Designing a nanobody against a Dabb family protein

Target, a Dabb family protein from an Acidimicrobiia bacterium: MIRHCVLFKWNDEVDDAKRAAFLEGLAELLETHEAVRSYAHGADAAINAGNHDYAVTVDFDDEAGFVSYRDDAGHQAFIASRVRPILAERAAVQFEY

Starting nanobody binder, numbered sequentially along the chain: QVQLVESGGGSVQAGGSLRLSCAASGKTFSLQAMGWFRQAPGKEREGVAALSTRFGRTYYADSVKGRFTVSLDNAKNTVYLQMNSLKPEDTALYYCAAATYFSRNWDAPELYGYWGQGTQVTVSA

This is the structural model for those sequences.
């Protein structure tokens, strides 16, 4: 299986309405894309200073499933409209398990 | 840690209704899935219903579709199972379960890390 992990750091343009729009778009993507097997996500728990703000993990059967998700037009539209405008930093890794 | 406490079980005649409750306490913000399982004597534990706690999407076993409804009250950290049109074959010990991730294999008990002690439902003919 493949686990895709992404961390977001928000920029100064973020507000409650934009967080809600991000979550709405994330829900549509994760709940409807057929290659998505499982997911977890959440805001930083504020235990340590200096962390990123939000994490998403998504599981796929294989690399082809991840590539289908990565290249999905709905995924690309979600990133462009709901993520990029509020994004300061992004980090990602995919690992096999 | 998360604790799950079921309530609302009991005895009812066939065709009747019961509403089960599962109150979650502790680090409930970590939960991404909650669901209901049941086990009749001598049988394997089976998935009944589940929901994504973040998105509210619901899932049902074919044997209960149209009769059972799972719902979540986020303010009370409580999941409900409304059971209508009950049948003798619904007789089982009903367990609440929760996980820190959501899986499309929602009915696989090994994917849930937190379990209640169960509440008995008995449906007489």
């Amino acid at each position: 299986m493949i686990r895709h992990c992404v961390l977001f750091k928000w920029n100064d343009e973020v507000d409650d309405a934009k967080r809600a729009a991000f979550l709405e778009g994330l829900a549509e993507l994760l709940e409807t894309h057929e290659a998505v097997r499982s997911y977890a996500h959440g805001a930083d728990a504020a235990i340590n200073a200096g962390n990123h703000d939000y994490a998403v993990t998504v599981d796929f059967d294989d690399e082809a499933g991840f590539v289908s998700y990565r290249d999905d037009a709905g995924h690309q539209a979600f990133i462009a409209s709901r993520v990029r405008p509020i994004l300061a930093e992004r980090a990602a890794v995919q690992f096999e398990y | 840690q998360v604790q799950l406490v079921e309530s609302g079980g009991g005895s009812v005649q066939a065709g009747g209704s019961l509403r089960l409750s599962c109150a979650a306490s502790g680090k409930t913000f970590s939960l991404q899935a909650m669901g209901w399982f049941r086990q009749a004597p001598g049988k394997e534990r089976e998935g009944v219903a589940a929901l994504s706690t973040r998105f509210g999407r619901t899932y049902y076993a074919d044997s209960v579709k149209g009769r059972f409804t799972v719902s979540l009250d986020n303010a009370k950290n409580t999941v409900y199972l409304q059971m209508n049109s009950l049948k003798p074959e619904d007789t089982a010990l009903y367990y609440c379960a929760a996980a820190t991730y959501f899986s499309r294999n929602w009915d696989a008990p090994e994917l849930y890390g937190y379990w209640g002690q169960g509440t008995q439902v008995t449906v007489s003919a």

All structures and changes in binding described here are computed predictions, not measurements.

1. The first mutation is Q to F at position 32, in the binder's CDR1 loop. The glutamine rests against target A40 and hydrogen-bonds to the backbone of target H41. Against the starting design, this mutant likely wins on binding by a wide margin. The phenylalanine gives up the hydrogen bond but lies across target Y39, A40 and H41, and covering this strand with a broad ring probably more than repays the loss. Nearby, binder F55 shifts from target L26 and L30 to E28 and T32, binder F102 reaches target E31, and binder R54 eases away from target H41. The mutation is carried forward.

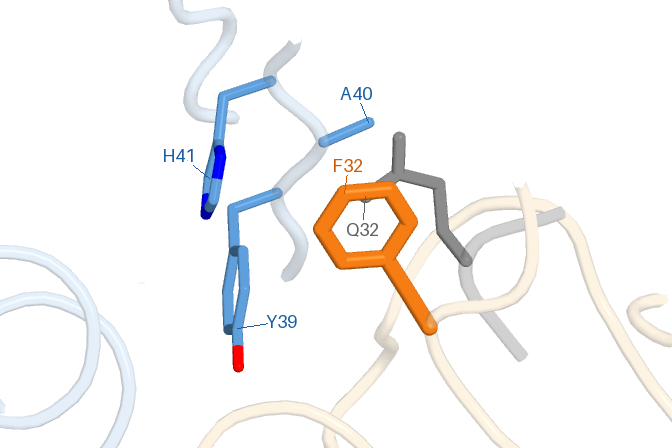
Q to F at position 32, with the old side chain in gray, the new one in orange and target Y39, A40 and H41 in blue. Throughout, dashed lines are the polar contacts of just the one model drawn; the discussion ignores those that don't recur across predictions.

2. Next is R to L at position 54, in CDR2, where the arginine only grazes target A27, Y39 and H41. The mutant is predicted to engage the target less strongly than the best design so far. Leucine settles against target A27, but the hydrogen bonds from binder S52 to target Y39 and from binder Y59 to target E31 disappear, as does the packing of binder R57 against E31. One new nonpolar contact seems too little to pay for unsettling its neighbors.

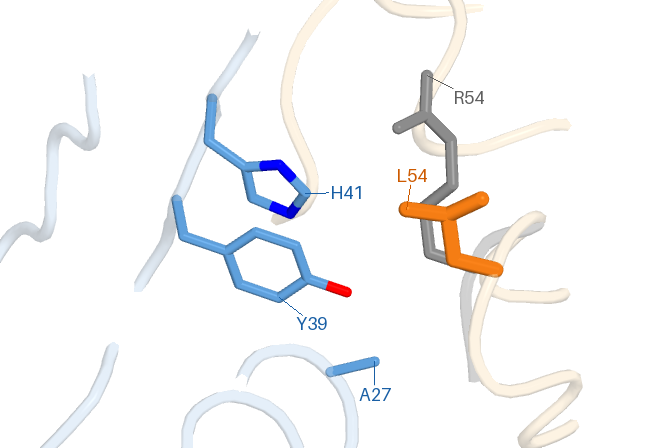
R to L at position 54, with target A27, Y39 and H41.

3. In CDR3, Y to P at position 101 replaces a tyrosine that leans on target S38. Versus the best design so far, this mutant is probably the weaker binder. Proline makes only glancing contact with target Y39 and A40, while binder S52 loses its bond to Y39 and binder R57 its packing against target E31. The short, rigid residue may both reach too little of the strand and alter how the loop sits.

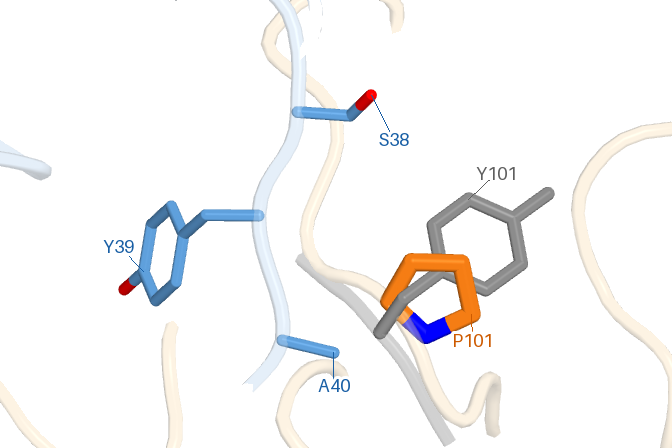
Y to P at position 101, with target S38, Y39 and A40.

4. The mutation S to Y at position 52 replaces a CDR2 serine that hydrogen-bonds to target E31 and Y39. Against the best design so far, it likely loses heavily on binding. The mutant cannot be placed on the target with confidence, so its contacts are unknown. A reasonable guess is that a tyrosine ring has no room where the serine fits.

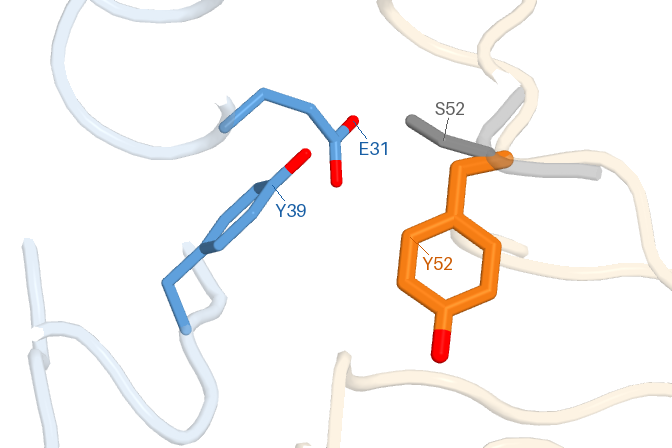
S to Y at position 52, laid onto the earlier design's pose, with target E31 and Y39.

5. With F to T at position 32, a small polar residue replaces the ring covering target Y39, A40 and H41. This mutant is expected to engage the target far less strongly than the best design so far. No reliable bound structure emerges, but threonine is presumably too short to span the same stretch of strand.

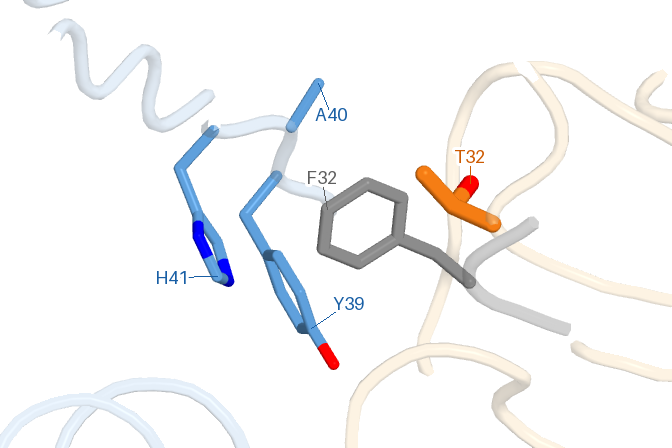
F to T at position 32, with target Y39, A40 and H41.

6. The mutation F to I at position 32 exchanges that same ring on target Y39, A40 and H41 for a branched hydrocarbon. Versus the best design so far, the mutant is probably a much weaker binder. Isoleucine still meets Y39 and H41 but misses A40. Binder S52 also loses its bond to Y39, and binder R57 no longer rests against target E31. Hydrophobicity alone appears insufficient here, and the ring's flat, broad shape probably matters.

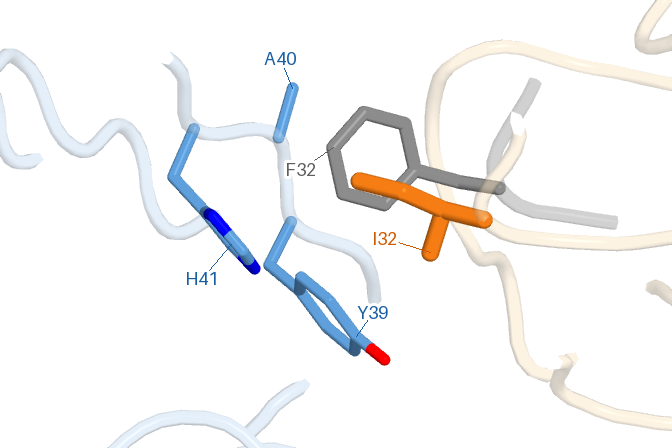
F to I at position 32, with target Y39, A40 and H41.

7. Back in CDR2, S to T at position 52 adds a methyl group to the side chain that bonds to target E31 and Y39. Against the best design so far, this likely loses on binding. Threonine keeps the bond to E31 and presses against that residue, but drops the bond to Y39. Target E31 also loses its packing with binder R57 and F102 and its bond to binder Y59. Even one extra methyl seems to crowd the groups gathered around this glutamate.

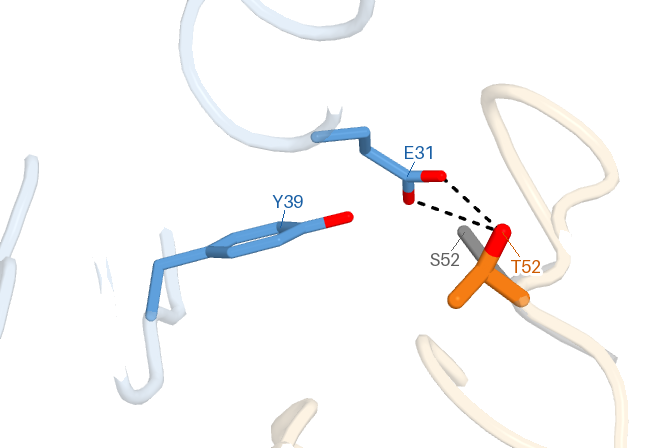
S to T at position 52, with target E31 and Y39.

8. Next comes F to V at position 102, in CDR3. The phenylalanine lies against target E31 and Y39, and its backbone hydrogen-bonds to the backbone of Y39. The mutant is predicted to hold the target far less strongly than the best design so far. Valine preserves the backbone bond and still touches Y39, but it falls short of E31, and binder S52 loses its bond to Y39. The larger ring probably serves as a bridge between the target's helix and strand.

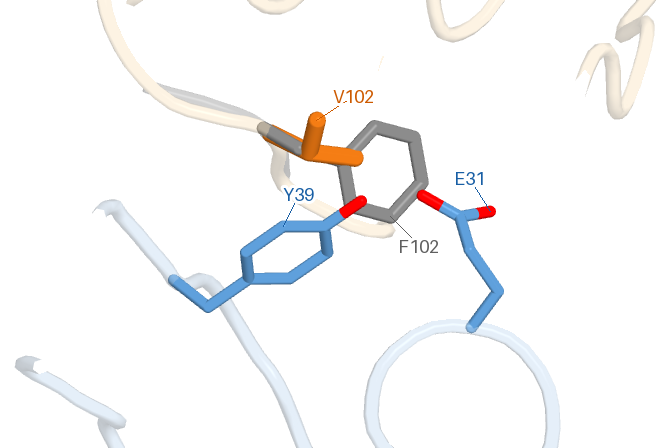
F to V at position 102, with target E31 and Y39.

9. The mutation F to K at position 32 puts a flexible, charged chain where the ring meets target Y39, A40 and H41. Versus the best design so far, this is probably by far the weaker binder. Its position on the target is too uncertain to give contacts. Lysine has length but no flat face, and partly burying its charge may add a further cost.

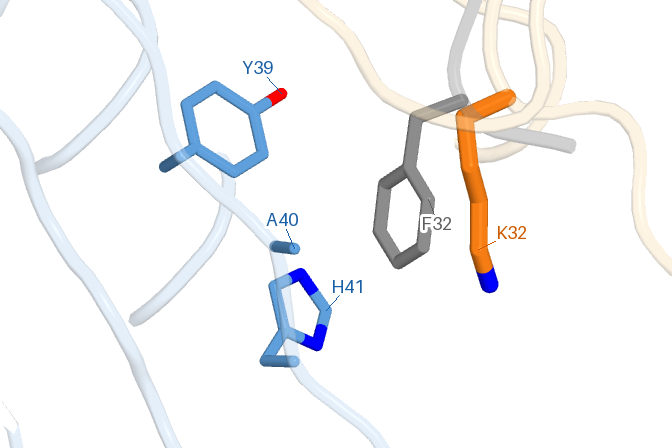
F to K at position 32, with target Y39, A40 and H41.

10. With S to L at position 52, a larger nonpolar side chain replaces the hydroxyl that bonds to target E31 and Y39. Against the best design so far, the mutant likely loses a great deal of binding strength. The prediction settles on no trustworthy arrangement. Taken with tyrosine and threonine, leucine suggests that added bulk is unwelcome here, with or without a hydroxyl.

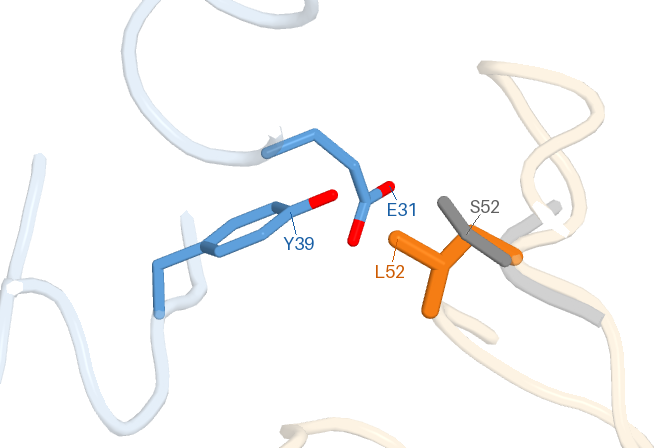
S to L at position 52, laid onto the earlier design's pose, with target E31 and Y39.

11. Further along CDR2 is R to Y at position 57. The arginine lies along target E31 and hydrogen-bonds to its backbone. The mutant is computed to engage the target much less strongly than the best design so far, and there is no dependable complex to inspect. Arginine can bend to offer hydrogen bonds to backbone carbonyls near the end of a helix, which a stiffer tyrosine may be unable to do here.

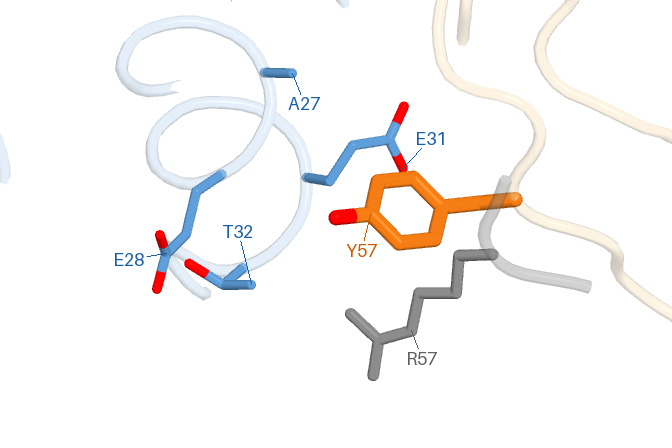
R to Y at position 57, with target A27, E28, E31 and T32.

12. The mutation F to V at position 32 swaps the ring on target Y39, A40 and H41 for a compact nonpolar group. Versus the best design so far, this mutant is probably a far weaker binder. How it would sit is unresolved. Like threonine and isoleucine, valine branches close to the backbone and presumably covers too little of the strand.

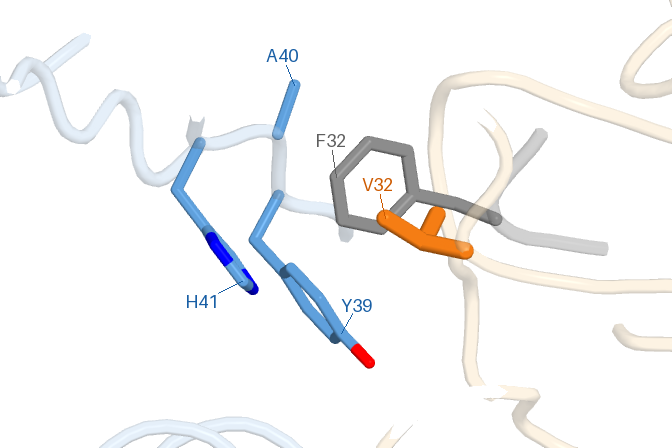
F to V at position 32, with target Y39, A40 and H41.

13. With F to N at position 102, a small amide replaces the ring that touches target E31 and Y39. Against the best design so far, it likely loses on binding by a large margin. No bound arrangement is predicted with confidence. Asparagine could in principle keep the backbone bond to Y39, so the missing ring is the more plausible cause.

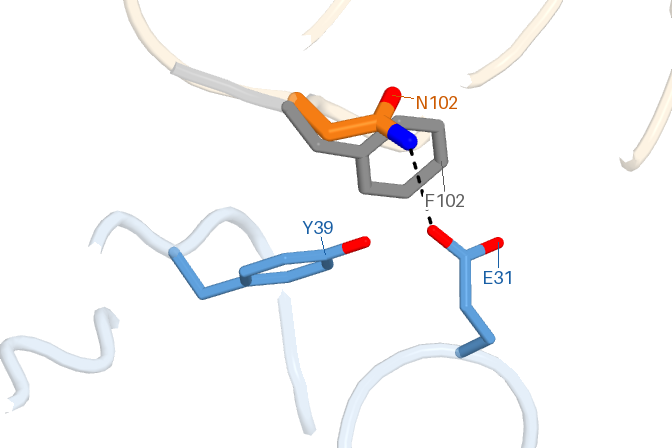
F to N at position 102, with target E31 and Y39.

14. The mutation F to H at position 102 changes the ring against target E31 and Y39 to a smaller, polar one. The mutant is expected to engage the target far less strongly than the best design so far. Histidine retains both packing contacts and the backbone bond, and it adds a hydrogen bond to E31 while binder Y59 loses its own. These contacts do not readily explain so large a drop. One possibility is that stripping water from the polar ring costs more than its new bond returns.

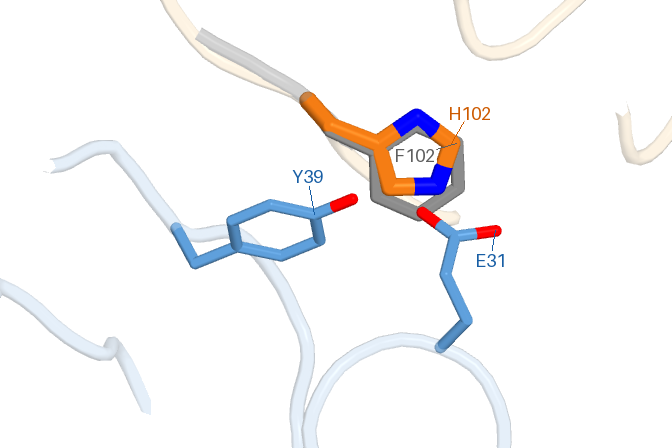
F to H at position 102, with target E31 and Y39.

15. One step along CDR3, S to R at position 103 replaces a serine that only brushes target R37 and S38. Versus the best design so far, this mutant is probably much the weaker binder. The arginine rests on S38, and binder Y101 gains contact with target Y39, so the contacts alone do not account for the result. Bringing positive charge near target R37 may be responsible.

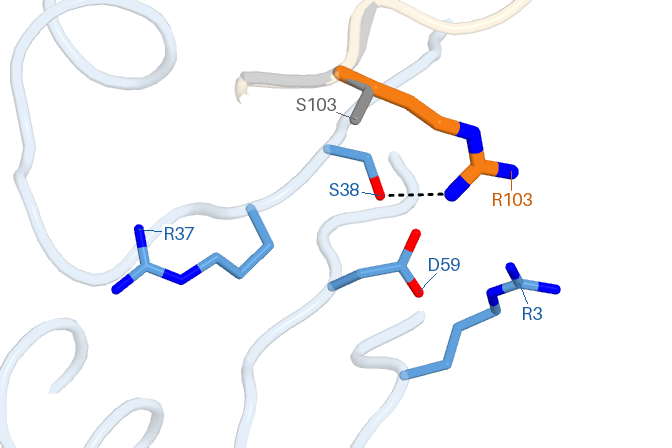
S to R at position 103, with target R3, R37, S38 and D59.

16. The mutation Y to R at position 101 puts a long, positively charged side chain in place of the tyrosine on target S38. Against the best design so far, it likely wins on binding. The arginine runs along target Y39 and A40, hydrogen-bonds to target T57 and forms a salt bridge with target D59. It also approaches the like charge of target R3, but its new partners apparently outweigh that repulsion. Binder R101 is carried forward alongside F32.

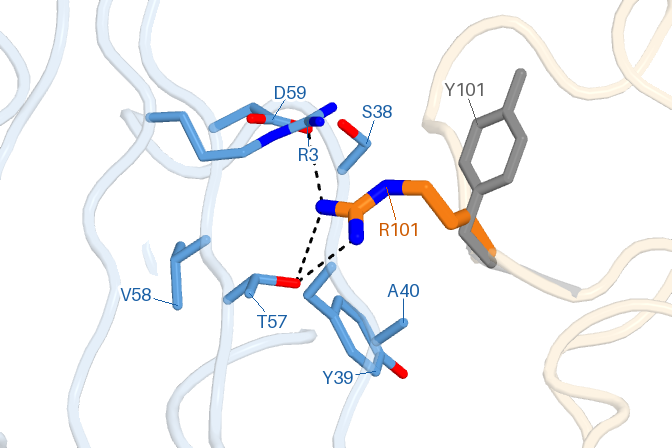
Y to R at position 101, with target R3, S38, Y39, A40, T57 and D59.

17. With R to K at position 101, an amine replaces the guanidinium group that bonds to target T57 and D59. The mutant is predicted to engage the target less strongly than the best design so far. Lysine keeps the salt bridge, touches target S38, Y39 and A40, and remains near target R3, but it makes no bond to T57. Charge seems to be only part of the benefit, since arginine's forked tip can serve both partners at once.

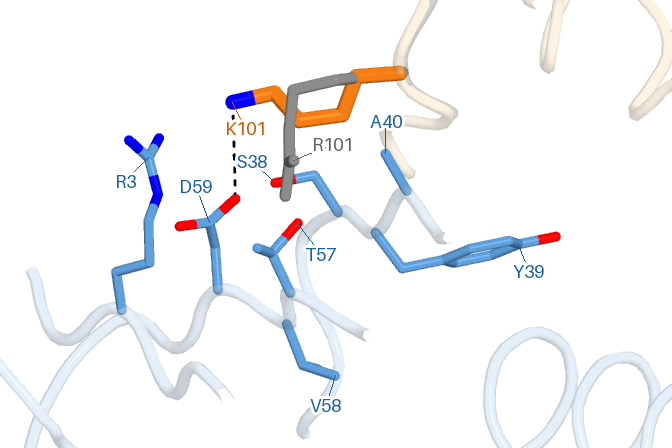
R to K at position 101, with target R3, S38, Y39, A40, T57 and D59.

18. The mutation S to R at position 103 returns, now with R101 in the binder. The serine again makes only faint contact with target R37 and S38. Versus the best design so far, the mutant is probably a far weaker binder. The new arginine lies against S38, and binder R104 loses a hydrogen bond to the backbone of target E31. A large predicted loss in both settings suggests a local problem, perhaps bulk or charge beside target R37.

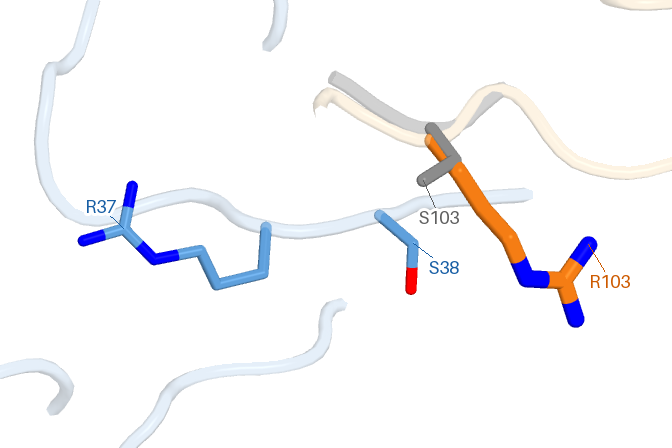
S to R at position 103, with target R37 and S38.

19. The mutation S to G at position 52 removes the side chain that hydrogen-bonds to target E31 and Y39. Against the best design so far, it likely wins on binding. Glycine itself scarcely meets the target, but the backbones of binder F55, G56 and R57 all gain hydrogen bonds to E31. Removing the serine probably lets the glutamate's carboxylate nestle among the loop's backbone NH groups, which also fits the losses with every larger residue tried here. The mutation is kept.

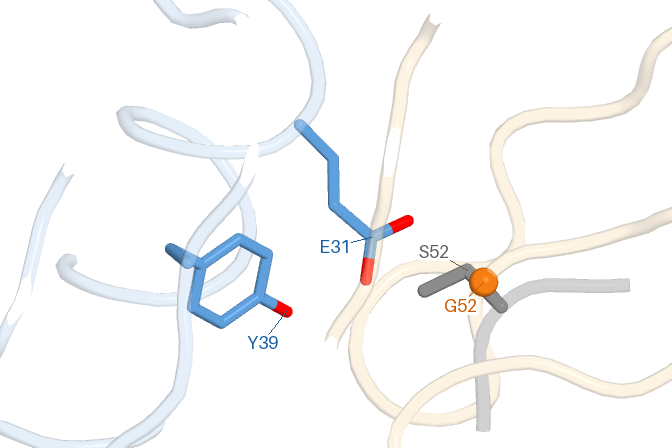
S to G at position 52, with target E31 and Y39.

The best design overall combines Q to F at position 32, S to G at position 52 and Y to R at position 101. It is predicted to bind far more strongly than the starting nanobody, and its interface is modelled with confidence.

Final sequence: QVQLVESGGGSVQAGGSLRLSCAASGKTFSLFAMGWFRQAPGKEREGVAALGTRFGRTYYADSVKGRFTVSLDNAKNTVYLQMNSLKPEDTALYYCAAATRFSRNWDAPELYGYWGQGTQVTVSA

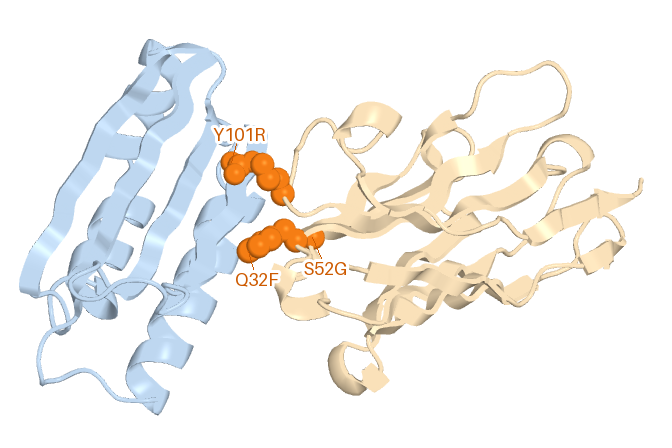
The whole final complex, with the target in pale blue, the binder in pale orange and the side chains that differ from the start as orange spheres.

For this target, the predictions favor a binder that covers the strand from R37 to H41 and cradles E31 on the neighboring helix. Along the strand, they favor phenylalanine at binder position 32, over target Y39, A40 and H41, and at position 102, bridging target Y39 and E31. The backbones of binder F102 and R104 pair with those of target Y39 and R37. At position 101, arginine does best of the residues tried, reaching both T57 and D59 of the target.

At the helix, the predictions favor glycine at binder position 52, apparently leaving room for the backbone of binder residues 54 to 57 to bond to target E31. They also favor keeping binder R54 and R57, though each is compared with only one alternative. Binder F55 covers target A27, E28, E31 and T32, but like R104 it is never varied, so its best side chain is unknown. The changes to avoid, as computed, are added bulk at position 52, aliphatic or polar replacements for the rings at 32 and 102, proline at 101 and arginine at 103.